Our target was the bacterial heme utilization carrier protein HutX.

Target sequence: MTQTIDTEIVHPSHHTDADSQSMLRQRFINQPDLMPAQLASELGIAELDVVAALPQAQRVFLSLTQIDELLQSLPEWGPLTTIVMLSGSVFEFKGDFPQGKFAHGYYNLYSKGDGLHGHLKLDNMRAIALISRPFRGSESHSINFFGPQGEVVFKVYLGRDKQRVLFPEQVRRFKTLASTFATQ

Starting binder sequence: GDDDDDPAAEEREQAQQREINQRFRERVAEMLRRGEATPANVEELYEEFERAMAPFSNVKSQVRAFAEMMLEYLREFGLDEAADMLRRLLAS

The two are predicted to dock like this:
Amino acid sequence: MTQTIDTEIVHPSHHTDADSQSMLRQRFINQPDLMPAQLASELGIAELDVVAALPQAQRVFLSLTQIDELLQSLPEWGPLTTIVMLSGSVFEFKGDFPQGKFAHGYYNLYSKGDGLHGHLKLDNMRAIALISRPFRGSESHSINFFGPQGEVVFKVYLGRDKQRVLFPEQVRRFKTLASTFATQ
Amino acid sequence: GDDDDDPAAEEREQAQQREINQRFRERVAEMLRRGEATPANVEELYEEFERAMAPFSNVKSQVRAFAEMMLEYLREFGLDEAADMLRRLLAS
Repeated sequence: MTQTIDTEIVHPSHHTDADSQSMLRQRFINQPDLMPAQLASELGIAELDVVAALPQAQRVFLSLTQIDELLQSLPEWGPLTTIVMLSGSVFEFKGDFPQGKFAHGYYNLYSKGDGLHGHLKLDNMRAIALISRPFRGSESHSINFFGPQGEVVFKVYLGRDKQRVLFPEQVRRFKTLASTFATQ
Repeated sequence: GDDDDDPAAEEREQAQQREINQRFRERVAEMLRRGEATPANVEELYEEFERAMAPFSNVKSQVRAFAEMMLEYLREFGLDEAADMLRRLLAS
């Protein structure tokens, strides 16, 4: 039987089951500085599924039962960087994470003045991951929020001072989240 | 520069690497579909990918991952001469 080759390279049923997770983990062991979004695109799978295969030293899933408490705490962390990315465009807000309140089926973000505002559909969040991976040799930590198809909705990166050093209190809070609320 | 290690630079790099990988995977598929996966064409594609990834600090990992993916497909299609050449490039 002759196979038809199309624009998609044939990994015709790339799986996210246990065997597929083992293969993904091996990829990261072999090439530890590959980036999750790039690998997700290469394999035609959701970024959440790639993140799930990261070594546990680099990735901690939080319980979704903690999302309300987490979001309400973020304004207290001081300056963070919130990233929304869509179709290759990157929107960046540097500053305190906005405050919010629950109403009308959303967590409604607000800031005094002209800061970040928005509406988060929390019922659609499938996962929250704490990711710790160096970028260009610098320590980097982020809180990643995943939607119903395992796509990234937004990310919150720990902030840096004028000398580009991570704020130590934010690192402490991040690590406390990892040790206290992890689901594995 | 201002953006060297901030989150926006990290996200832009991920998007750039994703776009490059998508483009080159399409080129591999086209080369295979046309029966043009000769050793010379595979070597040229490998070198073009390496050049495209050169600005990134993870270029070695990117090139290795791309080459290993190409090797898998070359072997599946019985293209042993091109696969042997690519293995030699990886070993160097």

Every structure and binding outcome here came from a computer prediction, and none was measured.

We begin with V28I, in the binder's first helix, whose predicted effect was to make binding neither stronger nor weaker. The model could not place the starting binder on the target with confidence, and the slightly larger Ile28 found no steady partner. The starting sequence remained the baseline, our best design so far.

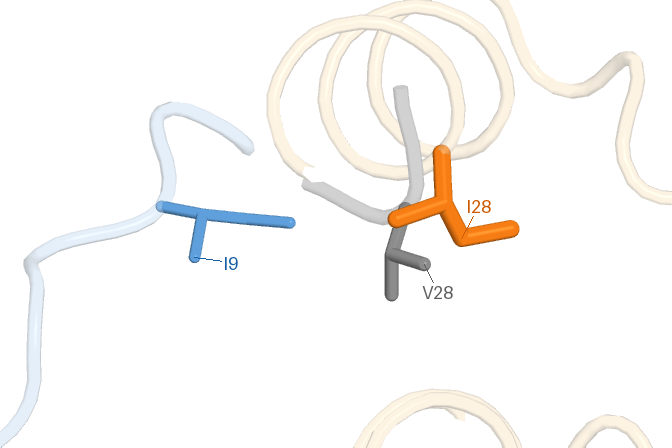
V28I near the target's Ile9, with the old side chain in gray, the new one in orange and target residues in blue. In every panel, a dashed line is a polar contact in that particular model; a bond that most other predictions lack is treated as absent in the text.

With Q62H, in the third helix, the complex was predicted to hold together more tightly than the baseline. Where Gln62 had no reliable position, His62 packed against the target's Glu42. Its ring may have offered that helical surface a firmer partner than a flexible amide could. This design became the baseline.

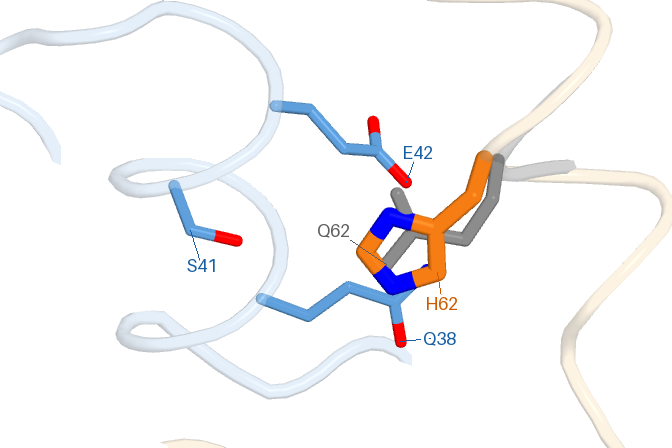
Q62H beside target Gln38, Ser41 and Glu42, with the old binder laid onto the new pose.

When R25Q was introduced into the first helix, predicted binding weakened sharply. Arg25 had hydrogen-bonded to the backbone of the target's Glu42 and Leu43 and rested against Gly44. With Gln25, the binder no longer docked convincingly. Arginine's long reach and broad hydrogen-bonding tip suit backbone carbonyls, and the shorter, neutral glutamine presumably could not replace them.

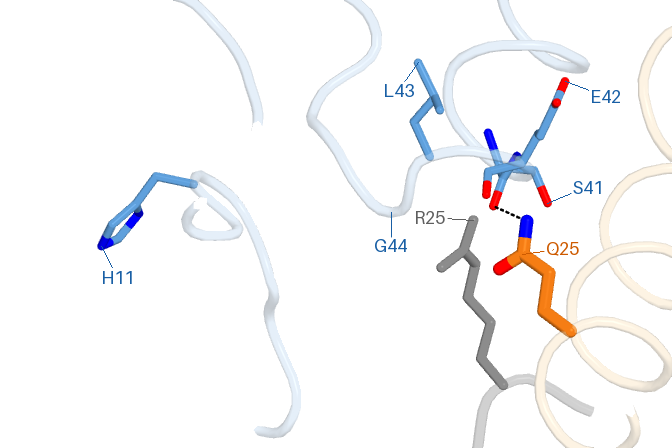
R25Q with target His11, Ser41, Glu42, Leu43 and Gly44.

Modelled binding by the R25K, A29S, M69R variant trailed far behind the baseline, and its placement was uncertain. Lys25 kept the positive charge but lacked the guanidinium group that had engaged the target's backbone. Ala29 had only grazed target Ile9, and Met69 had no steady contact. I would suspect position 25, although these substitutions were not separated.

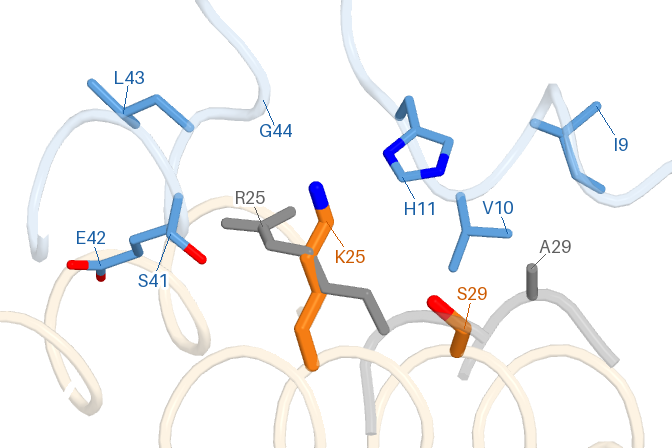
R25K and A29S with target Ile9 to His11 and Ser41 to Gly44.

The predicted effect of A8I, in the first helix, was stronger binding. Ala8 had touched the target's Glu92, whereas Ile8 lay against Thr81 and Tyr157. A branched hydrophobic side chain plausibly covered these strand residues better than a methyl group.

The neighbours shifted too. The binder's Glu10 and Glu11 gained packing on target Met35, Glu11 also settled against Tyr157, and Asp6 no longer sat near the like charge of Glu92. In exchange, Glu10 lost its salt bridge to Arg136, and Glu11 left Met85. A8I joined the baseline.

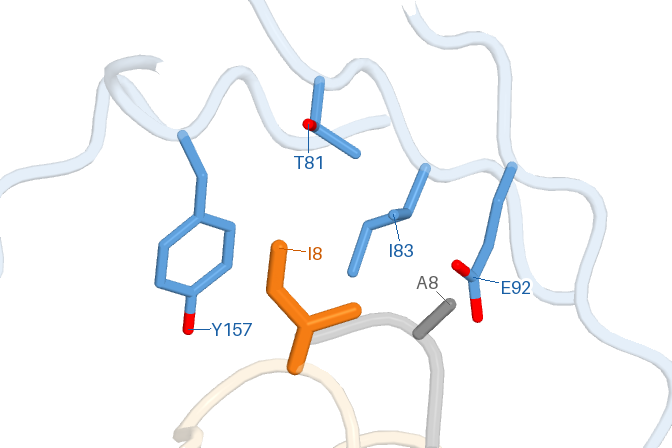
A8I with target Thr81, Ile83, Glu92 and Tyr157.

The complex carrying D5I, E11R and R12E was predicted to bind far less tightly, with no dependable arrangement. Asp5, in the opening loop, had only brushed the target. But Glu11 had formed a salt bridge with target Lys155 and a hydrogen bond with Tyr157, while Arg12 had packed on Val90 and paired with Glu92. Reversing both charges would set like against like, a plausible explanation, though no single substitution can take the blame.

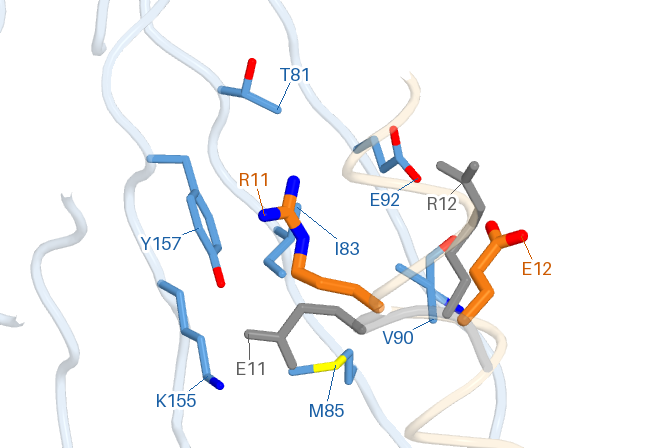
E11R and R12E laid onto the earlier pose, near target residues including Val90, Glu92, Lys155 and Tyr157.

When F77Y was introduced into the third helix, computed binding stayed about the same. Neither Phe77 nor Tyr77 made steady contact with the target, so the added hydroxyl apparently had nothing to engage. The baseline stood.

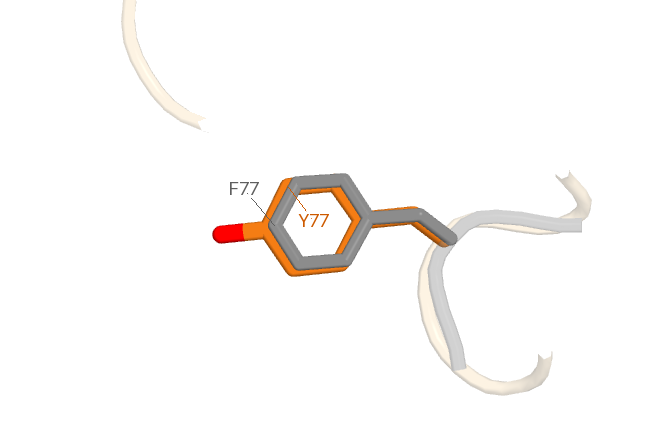
F77Y, with no target residue close enough to be drawn.

Predicted binding by the E10A variant resembled that of the baseline. Ala10, in the first helix, packed on the target's Met35 and Phe135 just as Glu10 had, and the binder's Gln14 picked up a contact with Met35. The carboxylate therefore seemed dispensable here, but E10A was not carried forward.

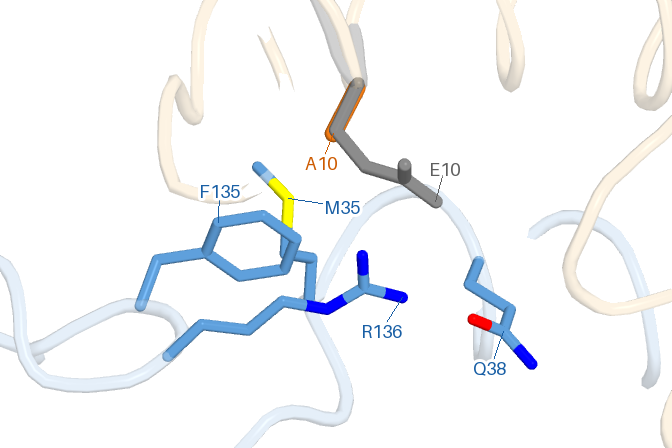
E10A with target Met35, Gln38, Phe135 and Arg136.

The computed effect of Q14M, one helical turn along, was weaker binding. Gln14 had packed on the target's Ala37 and Gln38, and Met14 kept both while adding Met35. Elsewhere, binder Ile8 touched Glu92 and Glu10 regained its salt bridge to Arg136, but Ser61 lost a hydrogen bond to target Arg27. These contacts do not clearly explain the decline. Notice, though, that extra packing did not guarantee a better design.

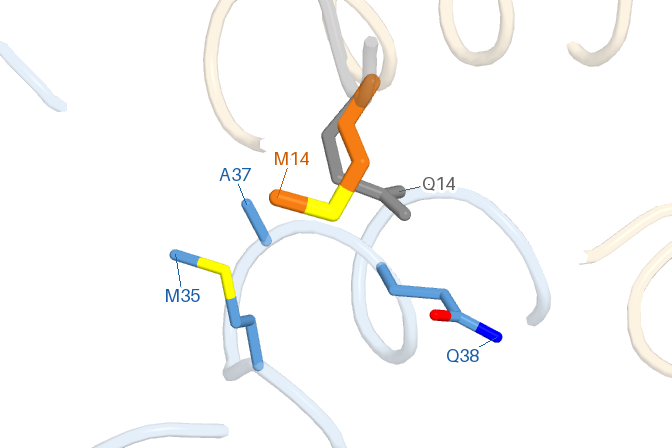
Q14M with target Met35, Ala37 and Gln38.

With E11A, E19Y and S57A together, the modelled complex was much weaker than the baseline and had no well-defined pose. Alanine at position 11 removed the carboxylate that had bonded to target Lys155 and Tyr157, along with most of a side chain that had packed on Met35 and Ile83. Tyr19 added bulk where Glu19 had met the target's Ser87 and Gly88, while Ser57, in a loop, had no steady partner. Losing Glu11 is a reasonable suspect, but so is crowding by Tyr19.

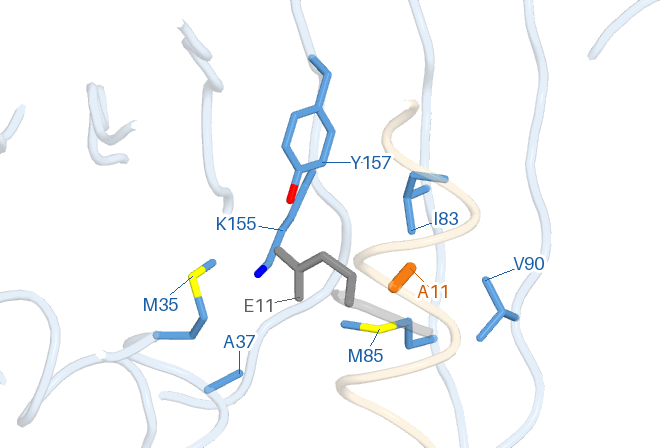
E11A with target residues including Met35, Ile83, Lys155 and Tyr157.

When D4H was introduced into the opening loop, predicted binding hardly changed. Both Asp4 and His4 hydrogen-bonded to the target's Arg136 through their own backbone, which probably explains why the side chain mattered little. We stayed with the baseline.

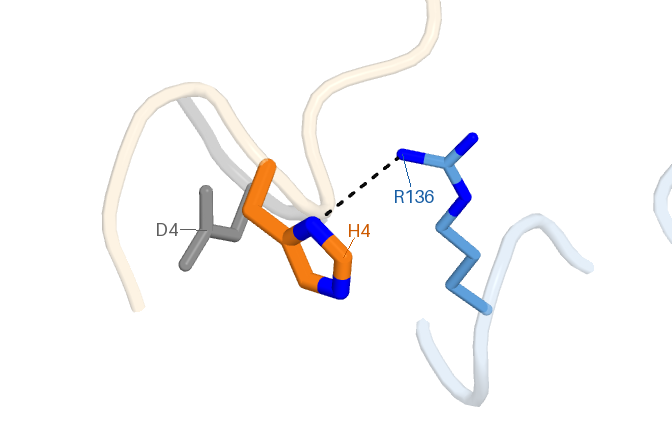
D4H beside target Arg136.

Computed binding by the D4E, Y73F, E76K variant surpassed that of the baseline. Glu4 simply preserved the backbone bond to Arg136. In the third helix, Tyr73 and Glu76 had made no steady contacts, but Phe73 now packed on the target's Glu8 and Ile9, and Lys76 formed a salt bridge with Glu8. The binder's Arg25 also gained backbone hydrogen bonds at Ile9 and Leu43, and Glu26 met target Val10.

A nonpolar ring and a positive charge seem well matched to this partly hydrophobic, partly acidic target helix, although their contributions were not isolated. All three substitutions entered the baseline.

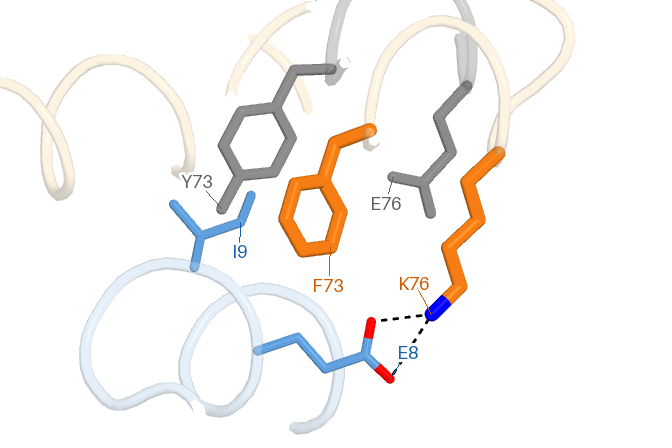
Y73F and E76K with target Glu8 and Ile9.

The predicted effect of combining R25D, F73Y and K76Q was much weaker binding, and the model lost confidence in the pose. Asp25 put a short acid where arginine had bonded to the backbone of target Ile9, Glu42 and Leu43. Tyr73 restored a hydroxyl to the ring that had packed on Glu8 and Ile9, and Gln76 removed the charge that paired with Glu8. Any of these could have contributed.

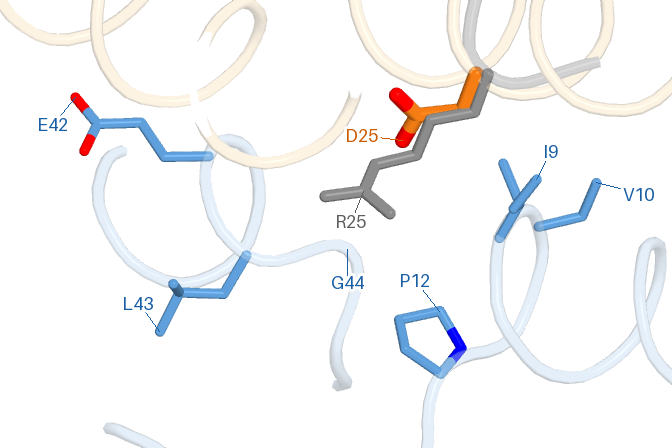
R25D laid onto the earlier pose, with target Ile9, Val10, Pro12 and Glu42 to Gly44.

The R18P complex was predicted to bind far less tightly than the baseline, with no settled placement. Arg18 had made only glancing contact with the target's Ala40, Ser41 and Ile45, so lost contacts seem an incomplete explanation. Proline lacks the backbone hydrogen that a helix needs, and here it may have distorted the helix carrying both Glu11 and Arg25.

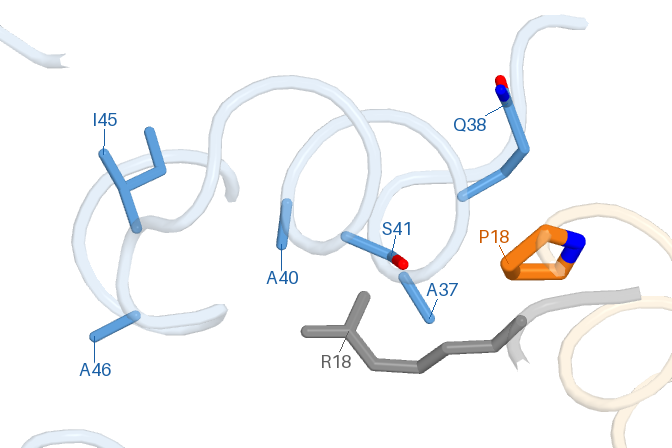
R18P with target Ala37, Gln38, Ala40, Ser41, Ile45 and Ala46.

When R25E was introduced alone, modelled binding fell steeply and the docking became unreliable. A carboxylate cannot donate the hydrogen bonds that Arg25 had made to the target's Ile9, Glu42 and Leu43. Taken with the glutamine, lysine and aspartate designs, this suggested a site that needed arginine's particular reach and bonding geometry.

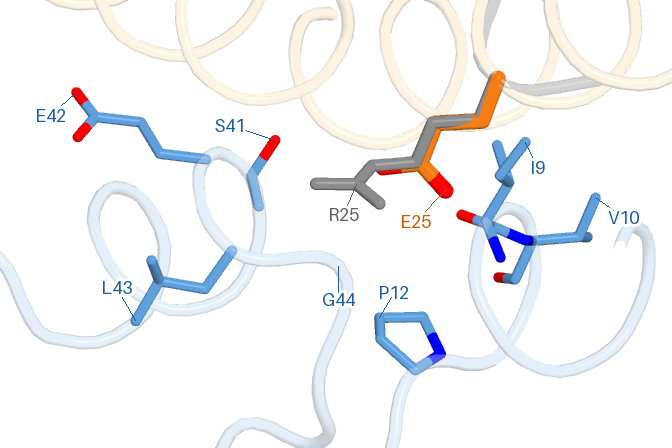
R25E laid onto the earlier pose, with target Ile9, Val10, Pro12 and Ser41 to Gly44.

Predicted binding by the Q17A, E19V, F77Y variant exceeded that of the baseline. In the first helix, Gln17 had grazed the target's Ser41, whereas Ala17 hydrogen-bonded to it through the backbone. Val19 kept Glu19's contact with Ser87 but not with Gly88. Phe77 had by now been packing on target Met1 and Ile5, and Tyr77 retained Ile5 while hydrogen-bonding to Glu8. The binder's Gln22 gained a bond to the backbone of Val10, while Gln14 lost its hydrogen bond to Gln38 and His62 its packing there.

Remember that F77Y had made no difference earlier. With the target's N-terminal helix now within reach, the hydroxyl had a partner, though we cannot credit it alone. All three substitutions were kept.

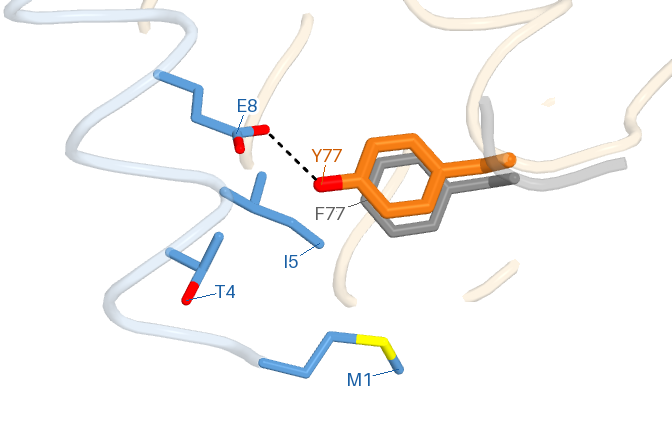
F77Y with target Met1, Thr4, Ile5 and Glu8.

That design was the best overall. It carried D4E, A8I, Q17A, E19V, Q62H, Y73F, E76K and F77Y, and it was predicted to bind far better than the start, with a confidently modelled interface.

Final binder sequence: GDDEDDPIAEEREQAQARVINQRFRERVAEMLRRGEATPANVEELYEEFERAMAPFSNVKSHVRAFAEMMLEFLRKYGLDEAADMLRRLLAS

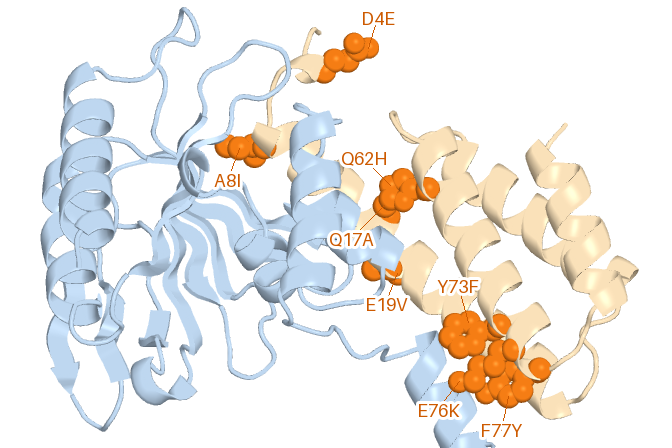
The whole final complex, with the target in pale blue, the binder in pale orange and side chains that differ from the start as orange spheres.

So what does HutX want from a binder? The predictions favor an unbroken first helix with arginine at position 25, bonding to the backbone of target Ile9, Glu42 and Leu43. Against the target's strands, they favor a hydrophobic isoleucine at 8, by Thr81 and Tyr157. The evidence for an acid at 11 facing Lys155 and a base at 12 facing Glu92 came from combined substitutions and was less direct.

From the third helix, the predictions favor histidine at 62 against Glu42. As a group, they also favor aromatic rings at 73 and 77 and a positive charge at 76, meeting the target's Ile5, Glu8 and Ile9. Positions 4 and 10 tolerated the alternatives tried. The predictions argue against replacing Arg25, reversing the charges at 11 and 12, putting proline at 18, or trading Gln14 for methionine.